Shaping a minibinder to the surface of a response regulator

The surface this binder covers is made largely of loops and short stretches of helix, with aromatic and aliphatic side chains lying among charged ones. It belongs to a response regulator from Leptolyngbyaceae, and the sequence shown may be a single domain of that protein.

Target: MYKIAVLDDDETWNVAAKRFFSRQGFEVKTFTSPSDFLAEAEQFNLALIDFYLSSSREAPSDLNGYAIIRNLKHSLEKCPILVLVSAFVDMESARLFPEADFFLVKDIGLDIISQRARELIESRQNPLEFQPMPLMNQI

Starting binder, 66 residues: PSAAEILRYYARNPRIRERIHVYGEAISEGRLDFDEAVRLFRKAMSPEEAELVVRAIFEAIREAQQ

Predicted complex (target, then binder):
Amino acid sequence: MYKIAVLDDDETWNVAAKRFFSRQGFEVKTFTSPSDFLAEAEQFNLALIDFYLSSSREAPSDLNGYAIIRNLKHSLEKCPILVLVSAFVDMESARLFPEADFFLVKDIGLDIISQRARELIESRQNPLEFQPMPLMNQI
Amino acid sequence: PSAAEILRYYARNPRIRERIHVYGEAISEGRLDFDEAVRLFRKAMSPEEAELVVRAIFEAIREAQQ
């Protein structure tokens, strides 16, 4: 039903996320390559994009997930919901990344991430029936 | 030691390396000031180390923008 992209160079995380989100009824595709993701980006309702994409990194600022999000927000006609994800910082950092639609920390768990992803997708499709949960953006 | 040497030393730890990149991005664009950055780094290191690393980040950004 809903299509989720996961862009992360941590293959163990990608396997776990794909397995869990598929059980929750999502169609999931994982990417370790930013260029492969960018070629398909418009096909997804939501993308989980890790900040630190180091597997083939030549320059930190050119390949970080926030840079990708800023580029997509200004280049795609049909843009997925863009969620910036990090393992090593906390939710209070969300205010530092205003062009991301949302910010999440991996440590909150796949169950919470999948619930939030569904809420975000459904809010975009039916904004009159959905009220955002600002607590997730403020923690 | 130079700013670059300090950052390279601490970036050997991938948890600290990601913090340097994440918060360095925000610092370079003026969204995070020195005191806030030190507070955020103190969550992962001692107060002395946090101040040292953040000073190195500001110095490295200053040199890159000159």

The binder meets the target with its second and third helices and the loop between them. Each variant carries one mutation and is compared with the parent, the best design up to that point. All structures are computed, and every verdict on binding is a prediction from scoring the modeled interface, not a measurement.

1. E25Y changes a glutamate in the binder's second helix that lies against target F51 and Y66 and forms a salt bridge with R70. The variant scores above the starting design and becomes the parent. Tyrosine keeps both aromatic neighbors and hydrogen-bonds to R70, while binder R31 loses a hydrogen bond to the backbone of target L96. A ring probably suits this aromatic patch well enough to outweigh the lost bonds.

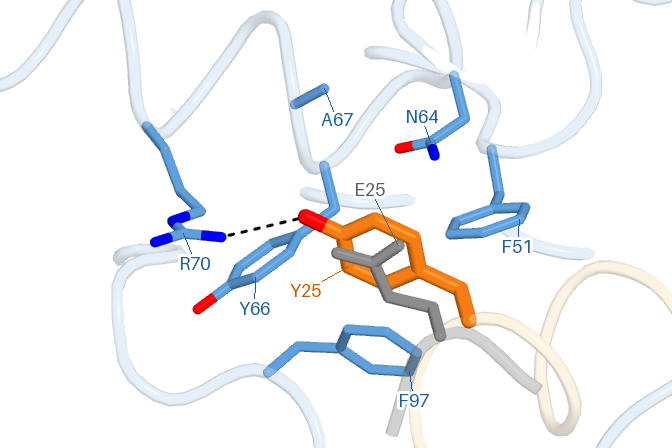
E25Y beside target F51, Y66 and R70, with the old side chain in gray, the new one in orange and target residues in blue. In every panel, a dashed line is a polar contact in that particular model; the text follows the consensus of the predictions, so the two can differ.

2. Y25F removes the hydroxyl through which the new tyrosine bonds to target R70. It scores level with the parent, so tyrosine stays. Phenylalanine still rests on F51 and Y66, which suggests that the ring matters more than the hydrogen bond.

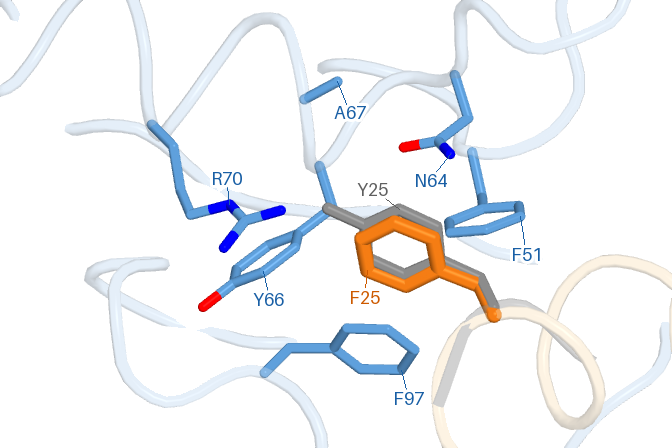
Y25F with target F51, Y66 and R70.

3. E18V replaces a second-helix glutamate that touches target F88, hydrogen-bonds to S86 and sits close to D50. This variant scores far above the parent and takes its place. Valine nestles against Y52 and F88. The likely gain is twofold: a negative charge leaves the neighborhood of the acidic D50, and a nonpolar group now meets the aromatic rings.

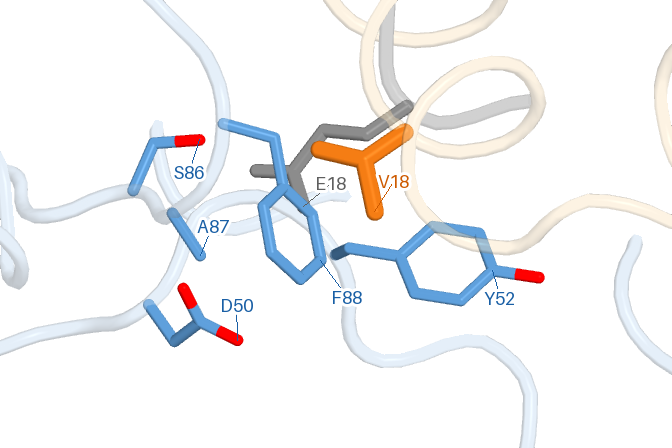
E18V among target D50, Y52, S86 and F88.

4. Y23L alters a second-helix tyrosine that packs against target V89 and L96 and hydrogen-bonds to S93. The result scores below the parent. Leucine only grazes S93 and L96, so it seems too short to fill this space, and it has no hydroxyl to offer the serine.

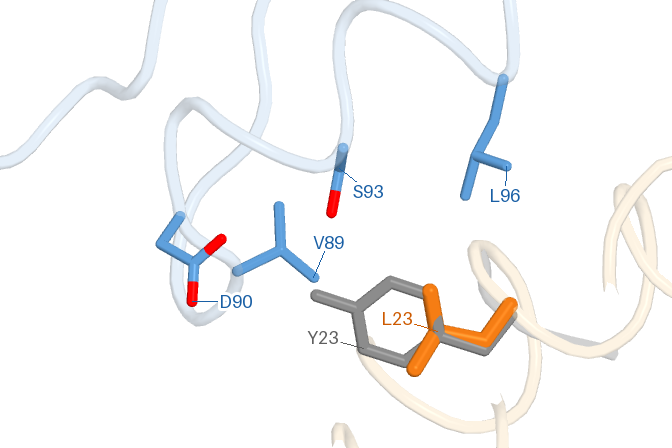
Y23L with target V89, S93 and L96.

5. R15V shortens a second-helix arginine that leans on target F88. The score is essentially unchanged, and the parent is kept. Valine touches F88 too, implying that the position supplies some nonpolar contact and makes little use of the charge.

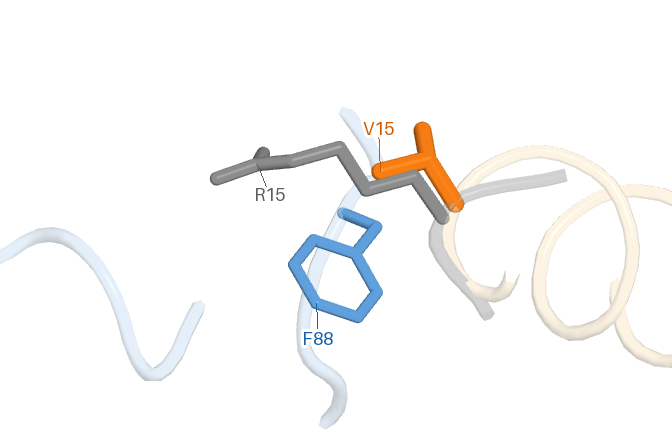
R15V next to target F88.

6. Y25F is tried on the parent that carries V18, where Y25 contacts target F51, N64 and Y66 and bonds to R70. Once again the two score alike, and tyrosine remains. Phenylalanine gives up N64 and R70, holds F51 and Y66, and picks up F97. Either ring appears to serve.

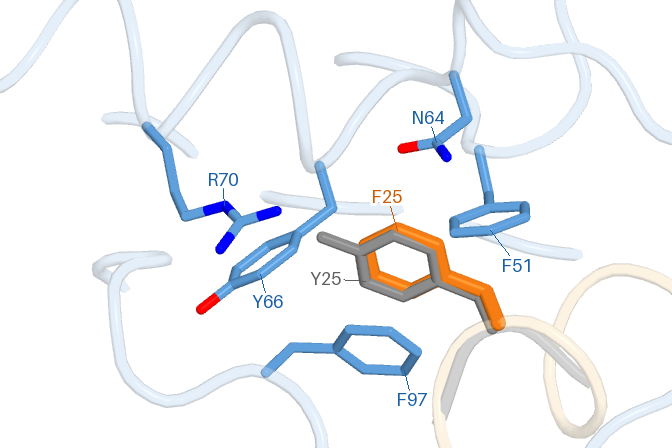
Y25F among target F51, N64, Y66, R70 and F97.

7. K43D reverses the charge of a third-helix lysine that forms salt bridges with target D90 and E92. It scores below the parent. The short aspartate finds no lasting contact with the target, and the missing ion pairs are the probable cost.

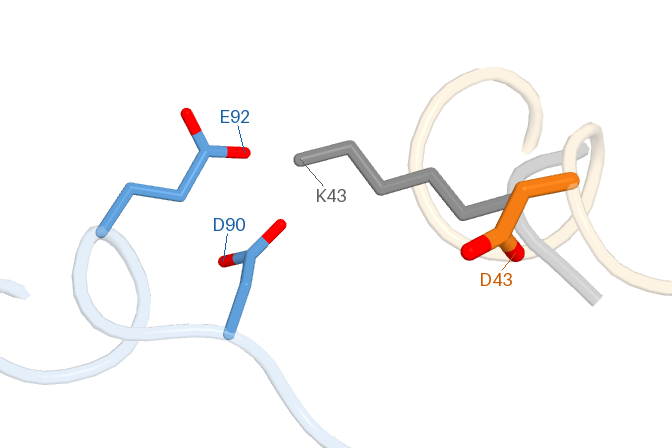
K43D with target D90 and E92.

8. R17Y puts a ring in place of a second-helix arginine that both packs against target Y52 and hydrogen-bonds to it. The variant comes in below the parent, although tyrosine makes both kinds of contact. Elsewhere binder V18 loses touch with Y52, R19 gains a salt bridge to target D90, and R31 comes near the like-charged target R70. These shifts may add up to a poorer fit, but they give no clear cause.

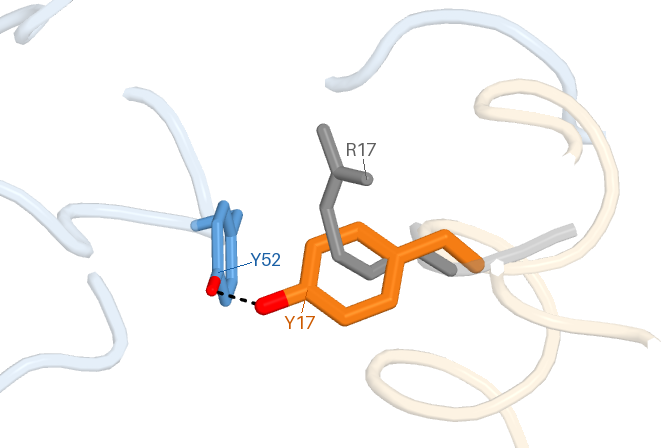
R17Y against target Y52.

9. K43E swaps the lysine paired with target D90 and E92 for the longer of the acidic residues. This also scores below the parent. Glutamate brings its charge close to D90, where repulsion is expected. Taken with the aspartate result, it suggests that these target carboxylates favor a positive partner at position 43.

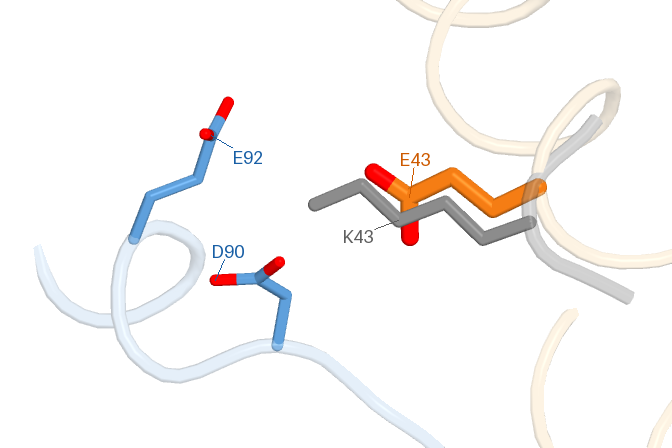
K43E with target D90 and E92.

10. L40K introduces a charge at a third-helix leucine that rests against target E92. Its score falls below the parent's. The new lysine forms salt bridges with D90 and E92, but binder K43 loses its own bridge to E92. The neighboring lysines may be competing for the same acids, with leucine's nonpolar contact given up for little return.

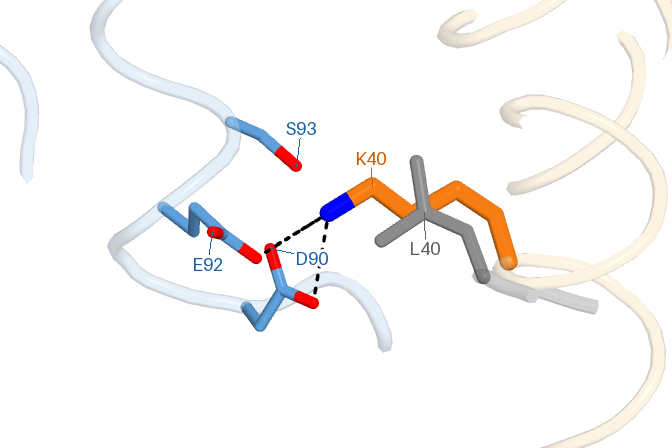
L40K near target D90, E92 and S93.

11. L40I exchanges that leucine, in contact with target E92, for its beta-branched isomer. It scores on a par with the parent, which is retained. Isoleucine makes no persistent target contact, while binder Y23 gains packing against target S93 and a hydrogen bond to the D90 backbone. Either these compensate, or the contact with E92 counts for little.

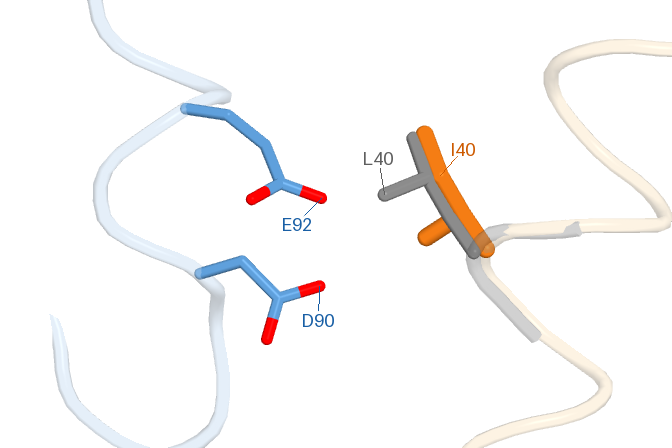
L40I near target D90 and E92.

12. L40E places an acid where the same leucine touches target E92. The variant scores below the parent. Glutamate ends up close to both D90 and E92, so charge repulsion is the likely reason. Of the residues tried here, the nonpolar ones fare better than either charge.

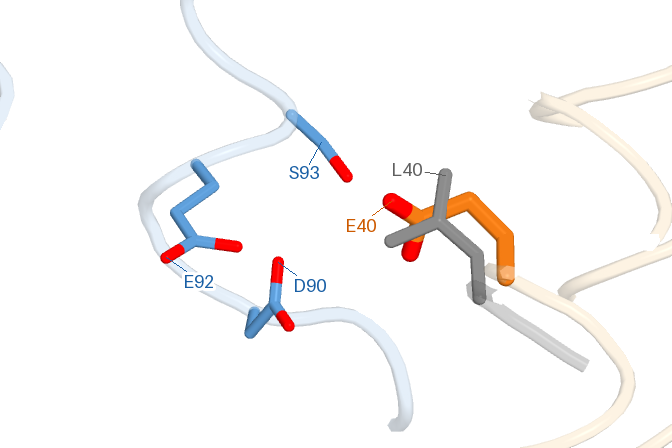
L40E near target D90, E92 and S93.

13. L32M changes a leucine in the binder's connecting loop that packs against target L96. Methionine scores below leucine. It still touches L96, so the contacts do not explain the drop, though a more flexible side chain may fit less snugly.

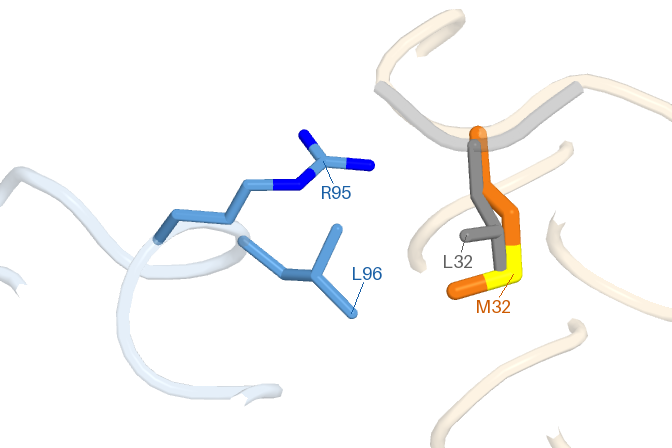
L32M beside target R95 and L96.

14. R17W brings a bulky indole to the arginine that lies along target Y52 and hydrogen-bonds to it. This one scores far below the parent. Tryptophan keeps the packing without the hydrogen bond, and binder R31 again approaches target R70. Since tyrosine keeps such a bond and still loses ground, that bond cannot be the whole story. Arginine's charge or flexibility may suit the face of Y52 better than either ring does.

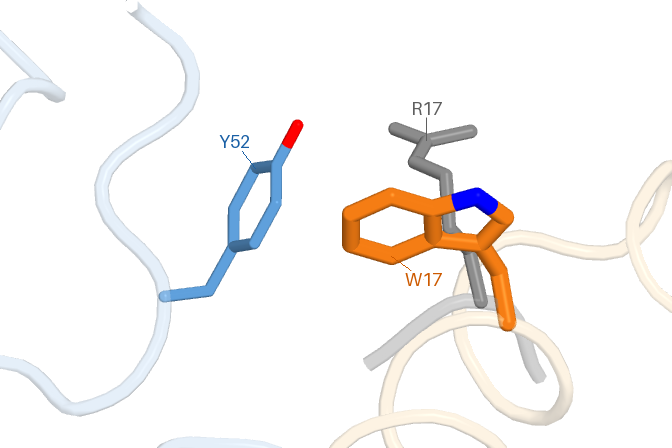
R17W against target Y52.

15. E36D trims a methylene from a third-helix glutamate that forms a salt bridge with target R95. Variant and parent score about the same, and glutamate stays. Aspartate preserves the bridge, and binder R19 gains one with target D90. Either acid apparently has enough reach.

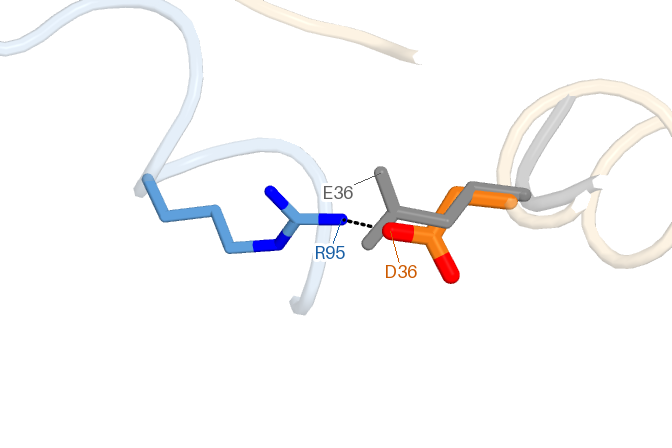
E36D with target R95.

16. V18K lengthens and charges the valine that sits against target Y52 and F88. It scores below the parent. Lysine touches both rings but forms no salt bridge with D50. Binder R17 loses its packing on Y52, while R19 gains a bridge to target D90 and Y23 a bond to that residue's backbone. With valine ahead of both glutamate and lysine, the site seems to prefer a compact, uncharged group.

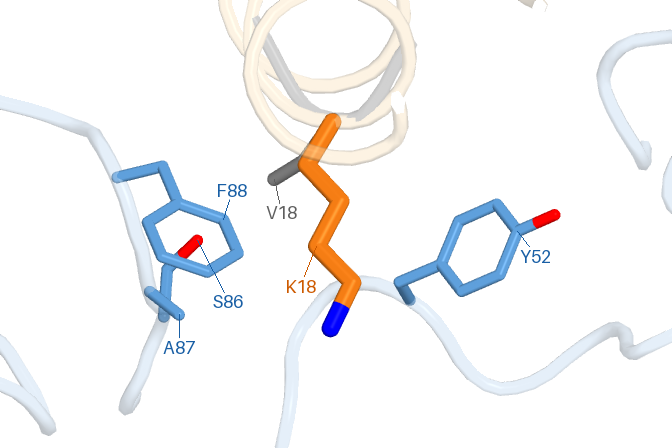
V18K among target Y52, S86, A87 and F88.

17. R31I replaces an arginine in the binder's connecting loop that lies across target L96 and P98. The score drops below that of the parent. Isoleucine keeps L96 but no longer touches P98, so arginine's length is probably useful here.

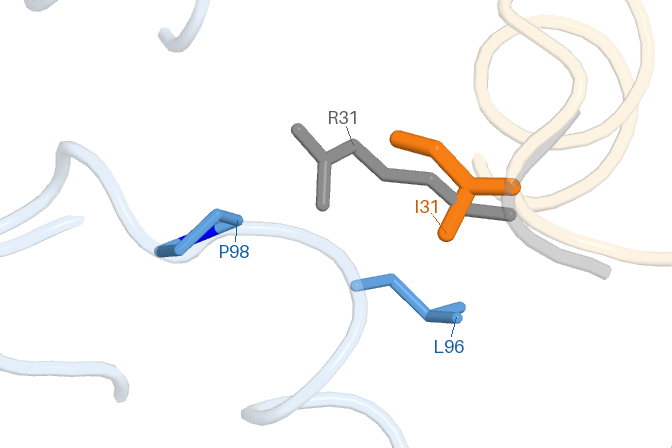
R31I with target L96 and P98.

The best design overall is the variant from step 3, which carries E25Y and E18V. It scores far above the starting binder, and its interface is predicted with confidence.

Final binder: PSAAEILRYYARNPRIRVRIHVYGYAISEGRLDFDEAVRLFRKAMSPEEAELVVRAIFEAIREAQQ

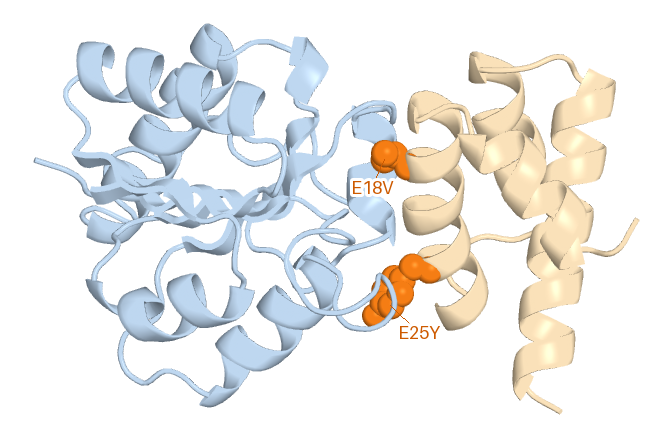
The final complex, with the target in pale blue, the binder in pale orange and the side chains that differ from the start as orange spheres.

For this target, the predictions favor a second helix that lays uncharged side chains on the exposed aromatic and aliphatic surface. Binder position 18 does best with a small nonpolar residue against target Y52 and F88. Position 25 takes tyrosine or phenylalanine against F51 and Y66, and position 23 prefers tyrosine to leucine for reaching V89, S93 and L96. Arginine is favored at 17, beside Y52, whereas 15 accepts valine. Binder V22 also packs into this surface, though it is never varied.

In the loop, the predictions favor binder R31 and L32 over target L96, with the arginine extending to P98. The third helix should answer the target's charges, with lysine at 43 for D90 and E92, either acid at 36 for R95, and leucine or isoleucine at 40. The models argue against acids facing target D50, D90 or E92, either charge at binder positions 18 and 40, and tyrosine or tryptophan at 17.